Shaping a nanobody against a YceI-like protein

The starting design is a 120-residue nanobody (VHH) that the model cannot place with any confidence on its target, a lipid/polyisoprenoid-binding YceI-like domain-containing protein from Burkholderiales. Every structure and every effect on binding described here is computed from predicted interfaces, and none is measured.

Target sequence: MKTAAFFIAALSLCGLAQAEPATYTIEPTHTFVTYEISHFGTSTNRGRFDKKEGTVQLDKAAKTGKVEISFDIASVNTGVPGMNKHLQGDDFFSSDKFPTAKFVGDKFSFNGDKVSEVQGQLTLKDKTAPVTLKATNFNCYQSPMLKREVCGGDFEAVIDRTQWGIDYGLAYGFPKNVKLIIQVEAIKQ

Starting nanobody: QVQLVESGGGLVQPGGSLRLSCAASGFTFSDYLMSWVRQAPGEGFEWVSSISKDGRTFDGDSAKGRFTTSRDDAKNTLYLQMSNLQPEDTGVYYCATVEDDGWPGGKESWGQGTQVTVSS

Predicted starting complex, target first:
Amino acid sequence: MKTAAFFIAALSLCGLAQAEPATYTIEPTHTFVTYEISHFGTSTNRGRFDKKEGTVQLDKAAKTGKVEISFDIASVNTGVPGMNKHLQGDDFFSSDKFPTAKFVGDKFSFNGDKVSEVQGQLTLKDKTAPVTLKATNFNCYQSPMLKREVCGGDFEAVIDRTQWGIDYGLAYGFPKNVKLIIQVEAIKQ
Amino acid sequence: QVQLVESGGGLVQPGGSLRLSCAASGFTFSDYLMSWVRQAPGEGFEWVSSISKDGRTFDGDSAKGRFTTSRDDAKNTLYLQMSNLQPEDTGVYYCATVEDDGWPGGKESWGQGTQVTVSS
Repeated sequence: MKTAAFFIAALSLCGLAQAEPATYTIEPTHTFVTYEISHFGTSTNRGRFDKKEGTVQLDKAAKTGKVEISFDIASVNTGVPGMNKHLQGDDFFSSDKFPTAKFVGDKFSFNGDKVSEVQGQLTLKDKTAPVTLKATNFNCYQSPMLKREVCGGDFEAVIDRTQWGIDYGLAYGFPKNVKLIIQVEAIKQ
Repeated sequence: QVQLVESGGGLVQPGGSLRLSCAASGFTFSDYLMSWVRQAPGEGFEWVSSISKDGRTFDGDSAKGRFTTSRDDAKNTLYLQMSNLQPEDTGVYYCATVEDDGWPGGKESWGQGTQVTVSS
């Protein structure tokens, strides 16, 4: 009688000791999303968002992960002040109404121990649509300065901006497709 | 008041050709870059091509090698010659311009569009 109750209690405690995914905090000086869009098929316009925050959960053994990252639209930086202002207006992001863009990725693919792809949902303005981020590089290292693990990489996607109702410039040589170039580093908590 | 009126759309077989026209009024047509934009059923808008005031053309990926954009400034008319049409070219084709061709912030003006249907 006493021996059976002890074994049941021990099994319950073993269940509670299971490993959790590691949580990483986005490191803002090495994390940026940059867009690229052709202008008349001649040059490439670029802009990035300088302010962001987010977290990543990553379980390398289970080959799972989750990312939530937000970008401050008012931090858009094209190097052209008039363009920064226009992008924040109603022709584009309407940053007064929609101050942040958000990506939630909850389906991670791995090649060995390295993230190869993240599927998720991108919210721009009042619309949410699926986006798949493809890794061009992924690595983890022990930071000698921070004395903590840092994981990150480079990711790319091509999006159709008209899916979010961002139609401005189609009459002026800007196509619907926008390439995203993503740099990310995140520090293990 | 800027007015743009497209015409010349219709039903065509795959591999066929159409010529679209856009009659422009209410502005000095010869001073402006002109563009074609299309919208497939259930899709967003897609830039097709542009022509500068000096007649140089710029083609989107969908137009390259198949579509020719031209203008007749004496007639205030923009043209799109489409060849080798395929079902994915089906949509409403719009004539468009921007009042100020500088970045940032020119007002876009669009026509009402003309329907192109490519079907067997």

Residues are numbered sequentially along each chain, without a special antibody scheme. Mutations are always in the nanobody, and each design is compared with the working design, the best one up to that point.

Design 1. W103E, in CDR3, raises predicted affinity. The nanobody now settles into a pose, although Glu103 itself makes no consistent contact with the target, so no direct interaction explains the gain. Trading a large aromatic ring for a charged side chain that is comfortable in water may change how the loop lies. This becomes the working design.

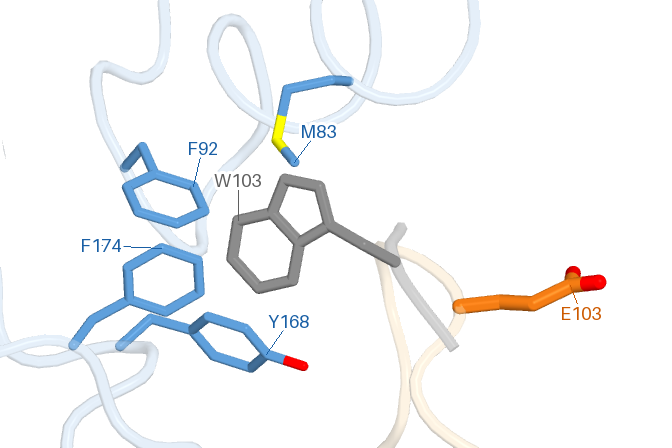
W103E near target Met83, Phe92, Tyr168 and Phe174, with the old side chain in gray, the new one in orange and target residues in blue. Dashes in these pictures mark polar contacts in a single prediction; only those that persist from model to model count as bonds in the text.

Design 2. With F58Y in CDR2, predicted affinity falls. The tyrosine rests against target Phe40 just as the phenylalanine does, and its hydroxyl gains no hydrogen bond. Meanwhile, the salt bridge from nanobody Glu43 to target Lys176 disappears, which may account for the drop. Phe58 stays.

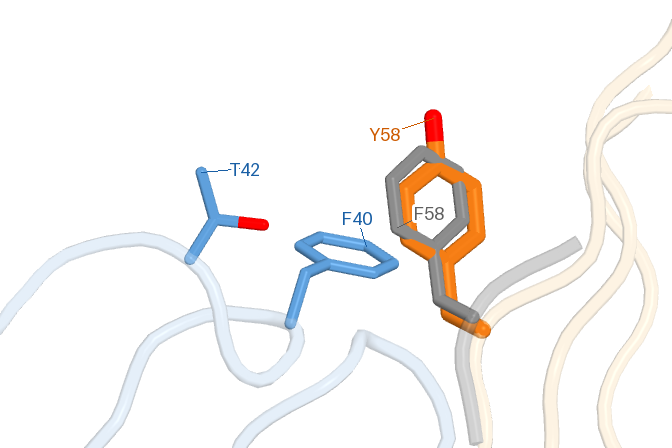
F58Y beside target Phe40 and Thr42.

Design 3. F58S, at the same position, sends predicted affinity sharply down. Serine is too small to replace the ring that lies against target Phe40, and the complex no longer has a reliable pose. Since tyrosine preserves both that contact and a pose, an aromatic ring here seems to help hold the nanobody in place.

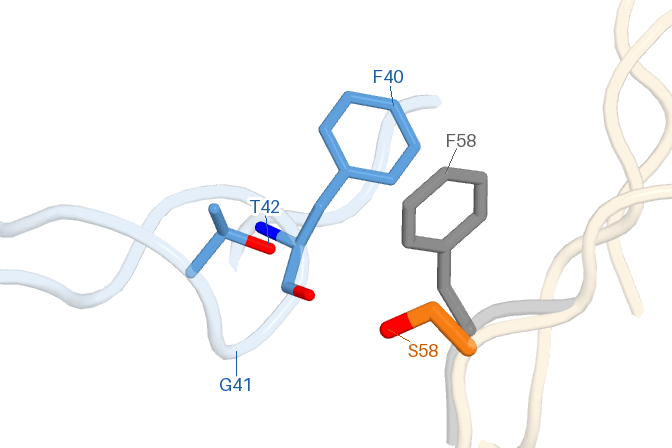
F58S laid onto the earlier design's pose, with target Phe40, Gly41 and Thr42.

Design 4. A96V, at the base of CDR3, causes a large fall in predicted affinity. Nanobody Ala96 sits against target Ala171, and with valine the model loses confidence in the placement. Two alanines in contact suggest a close fit, probably with no room for a branched side chain. Alanine is retained.

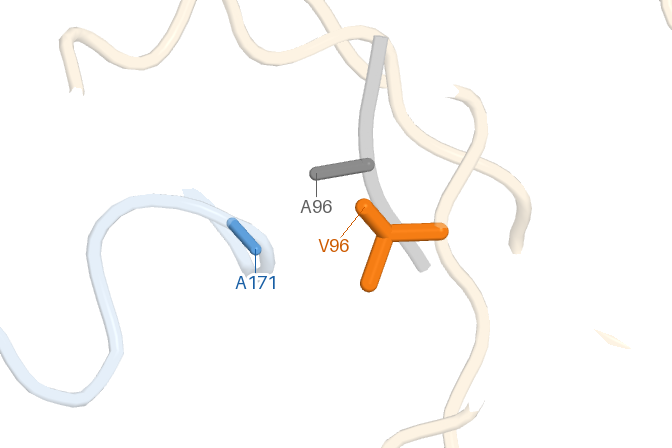
A96V next to target Ala171.

Design 5. Predicted affinity drops steeply with S50P in CDR2. Nanobody Ser50 touches target Phe40, whereas the proline variant has no dependable pose. Proline removes a backbone NH and restricts the chain, so it may distort the strand leading into the loop. The mutation is discarded.

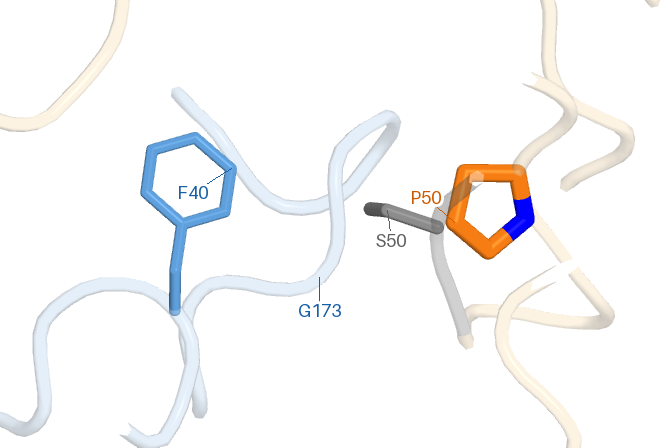
S50P with target Phe40 and Gly173.

Design 6. G102L, in CDR3, lowers predicted affinity. Nanobody Gly102 only grazes target Tyr172, and leucine finds no stable partner despite its size. The contact between nanobody Ala96 and target Ala171 is also lost, suggesting that the loop shifts when it gives up the flexibility of glycine. Gly102 remains.

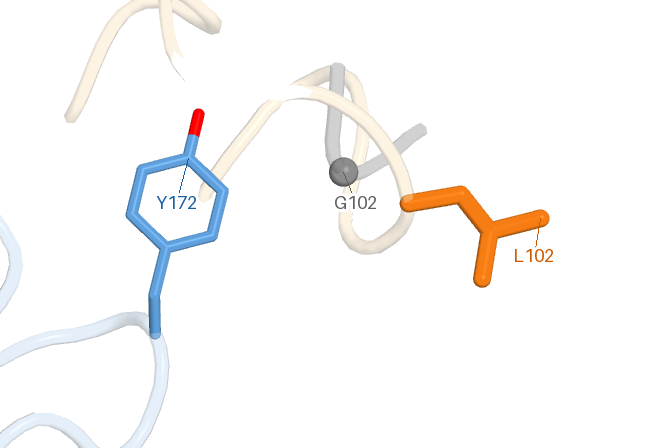
G102L near target Tyr172.

Design 7. For V98Y, also in CDR3, the fall in predicted affinity is large. Nanobody Val98 nestles against target Ala171 and Tyr172, and tyrosine leaves the complex without a convincing pose. A compact hydrophobic group appears to suit this space, which a long aromatic one would overfill. Valine is kept.

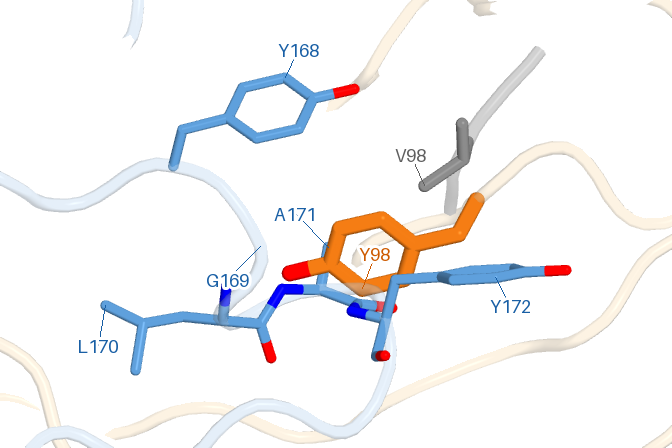
V98Y laid onto the earlier design's pose, with target Tyr168, Gly169, Leu170, Ala171 and Tyr172.

Design 8. Predicted affinity falls with D101T in CDR3. Nanobody Asp101 makes only glancing contact with target Tyr172, yet the threonine variant cannot be placed reliably. So light a contact hardly explains the result, though the carboxylate may help shape the loop. Asp101 stays.

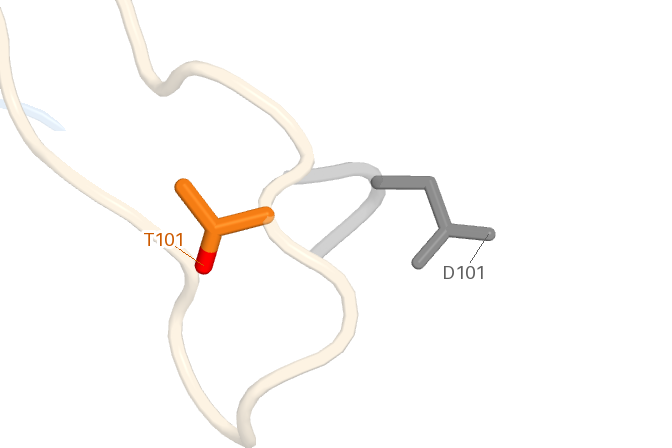
D101T laid onto the earlier design's pose, with no target residue close enough to draw.

Design 9. S50L, in CDR2, brings predicted affinity down a long way. Again the serine's contact with target Phe40 gives way to an uncertain pose. Leucine might seem a natural partner for a phenyl ring, but it probably needs more space than this site offers. The working design still carries W103E alone.

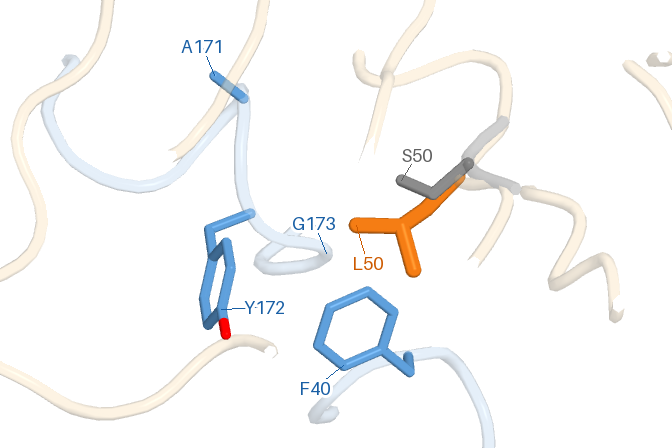
S50L laid onto the earlier design's pose, with target Phe40, Ala171, Tyr172 and Gly173.

Design 10. S50T/S52F/F58Y, all in CDR2, gives a large rise in predicted affinity. On the nanobody, Phe52 now lies against target Phe40, where Ser52 has no lasting contact, and Thr50 leaves Phe40 to brush target Tyr172 and Gly173. Tyr58 keeps its contact with Phe40, extends it to target Gly41, and forms hydrogen bonds to target Ser38 and the Gly41 backbone. These gains apparently outweigh losing the salt bridge from nanobody Glu43 to target Lys176 and the contact of nanobody Trp47 with target Phe40.

No single mutation can take the credit. F58Y alone is unfavorable in design 2, so its new hydrogen bonds seem to depend on the changes around it. All three mutations enter the working design.

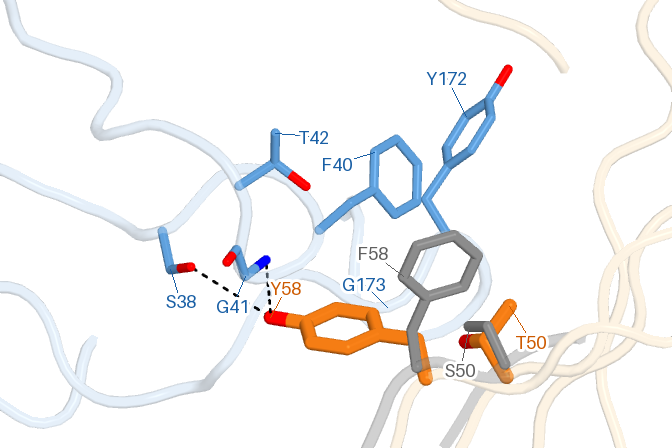
F58Y and S50T with target Ser38, Phe40, Gly41, Thr42, Tyr172 and Gly173.

Design 11. V98Y, now combined with the remodelled CDR2, makes predicted affinity fall sharply. As before, replacing the valine that meets target Ala171 and Tyr172 leaves no trustworthy pose. The same result in two backgrounds strengthens the inference that space here is limited, and Val98 remains.

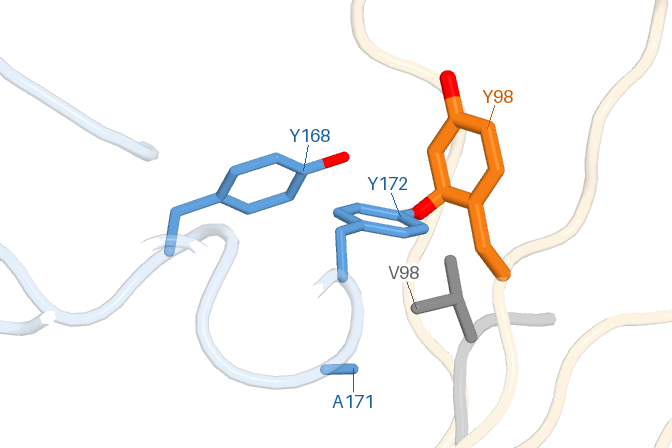
V98Y beside target Tyr168, Ala171 and Tyr172.

Design 12. Predicted affinity rises greatly with P104Y in CDR3. The proline just skims target His86, but the tyrosine spreads across target Val80, Gly82 and Met83. A broad ring suits this largely nonpolar patch, where glycine leaves room for a close approach. Nanobody Glu103 also gains hydrogen bonds, one to target His39 and one through its own backbone to target His86. Both the added packing and a loop freed from proline's constraint may contribute. Tyr104 joins the working design.

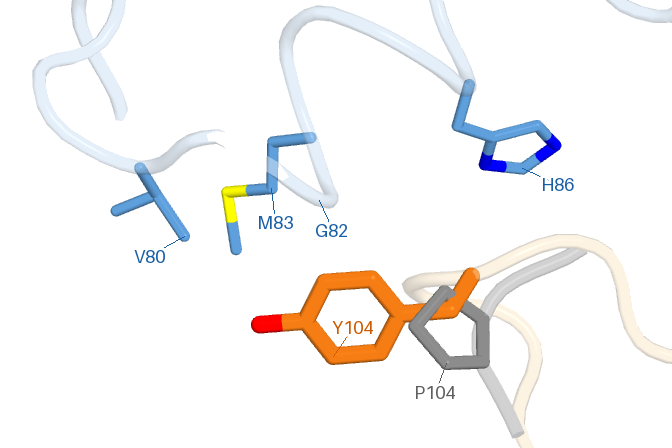
P104Y with target Val80, Gly82, Met83 and His86.

Design 13. L33F/S35N/G105S, spanning CDR1 and CDR3, lowers predicted affinity considerably. The CDR1 residues actually touch more of the target. Phe33 keeps the leucine's contact with target Tyr172 and adds Phe40. Asn35 preserves the serine's packing and hydrogen bond at target Ala171, while also reaching Tyr172 and bonding to the Gly173 backbone.

In CDR3, however, the backbone hydrogen bond from Gly105 to target His86 becomes a simple packing contact with Ser105, and Glu103 loses its bonds to target His39 and His86. That disrupted network plausibly costs more than the new contacts return, although the responsible mutation cannot be singled out. None is kept.

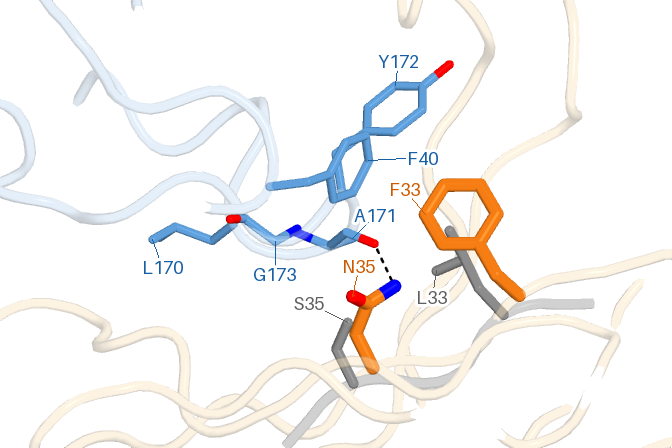
S35N and L33F with target Phe40, Leu170, Ala171, Tyr172 and Gly173.

Design 14. Y58F/E103W/Y104P restores three starting residues in CDR2 and CDR3, and predicted affinity falls steeply. Phe58 still meets target Phe40 and Gly41 but has no hydroxyl for hydrogen bonding. Trp103 leans on target Met83, giving up the glutamate's bonds to target His39 and His86 and its contact with Tyr172. Pro104 touches target Gly82 and His86 but misses Val80 and Met83. S50T/S52F is therefore not enough by itself to sustain the gains, and the working design is unchanged.

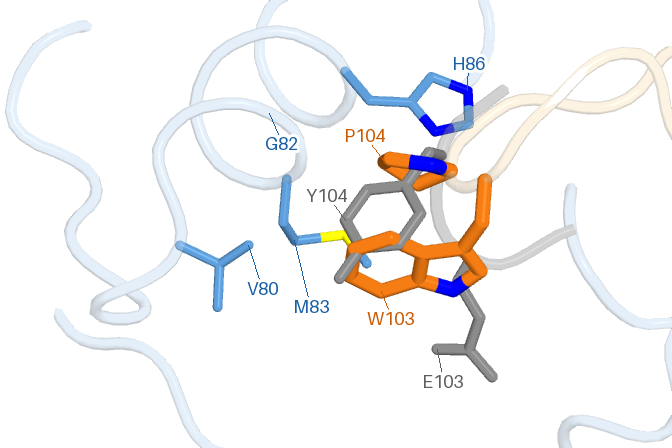
E103W and Y104P with target Val80, Gly82, Met83 and His86, the old binder laid onto the new pose.

Design 15. E103V, in CDR3, makes predicted affinity fall. Nanobody Glu103 hydrogen-bonds to target His39 and His86 and rests against Tyr172, whereas valine holds no persistent contact. Valine is short and nonpolar, and since even the backbone bond to His86 goes, the loop probably moves as well. Glu103 is retained.

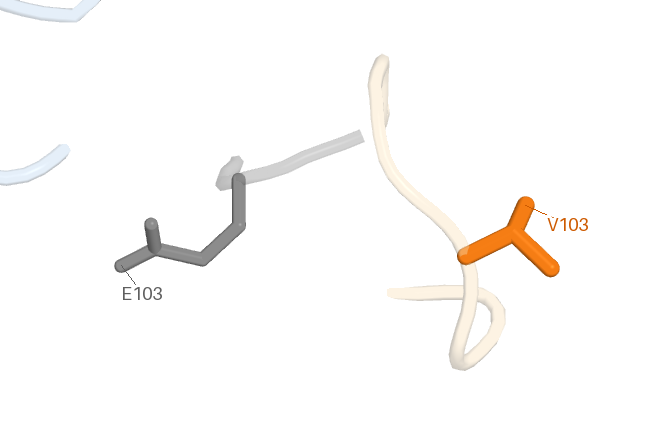
E103V with the old binder laid onto the new pose and no target residue close enough to draw.

The best design overall is design 12, carrying S50T/S52F/F58Y/W103E/P104Y. Its modelled interface is confident, and its predicted affinity is far above that of the start.

Final nanobody: QVQLVESGGGLVQPGGSLRLSCAASGFTFSDYLMSWVRQAPGEGFEWVSTIFKDGRTYDGDSAKGRFTTSRDDAKNTLYLQMSNLQPEDTGVYYCATVEDDGEYGGKESWGQGTQVTVSS

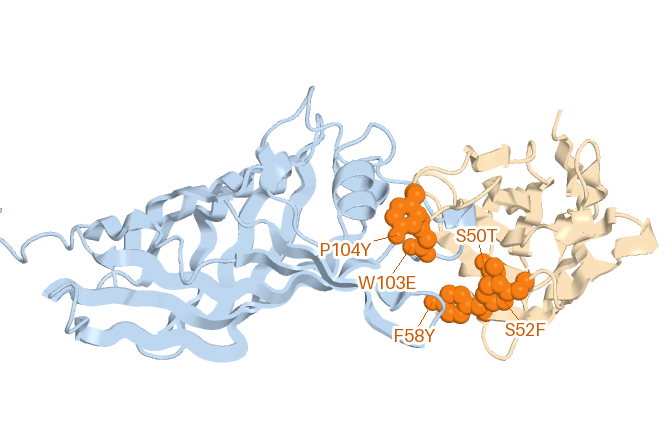
The final complex, with the target in pale blue, the nanobody in pale orange and side chains that differ from the start as orange spheres.

The predictions favor a binder that covers three parts of this target. Around target Phe40, they favor aromatic side chains, supplied by nanobody Phe52 and Tyr58, with the tyrosine also bonding to target Ser38 and Gly41. This arrangement emerges as a combination, alongside the small Thr50. At target Val80, Gly82 and Met83, they favor a broad ring such as nanobody Tyr104. Its neighbors provide polar anchors, with Glu103 bonding to target His39 and the backbones of Glu103 and Gly105 to target His86.

Around target Ala171 and Tyr172, the preference is for a close fit from compact side chains: nanobody Ala96, Val98, Leu33 and Ser35, with Asp101 bonding to Tyr172. Nanobody Gly106 and Glu108 bond to the adjoining target Tyr168 and Gly169, and framework Val37, Trp47 and Trp110 cover target Leu170, although none of these is tested by mutation.

In the nanobody, the predictions argue against extra bulk at 96 and 98, proline or leucine at 50, losing the ring at 58, and replacing Asp101, Gly102 or Glu103 with the residues tried. Added contacts are favored most clearly when the CDR3 hydrogen bonds to target His39 and His86 come with them.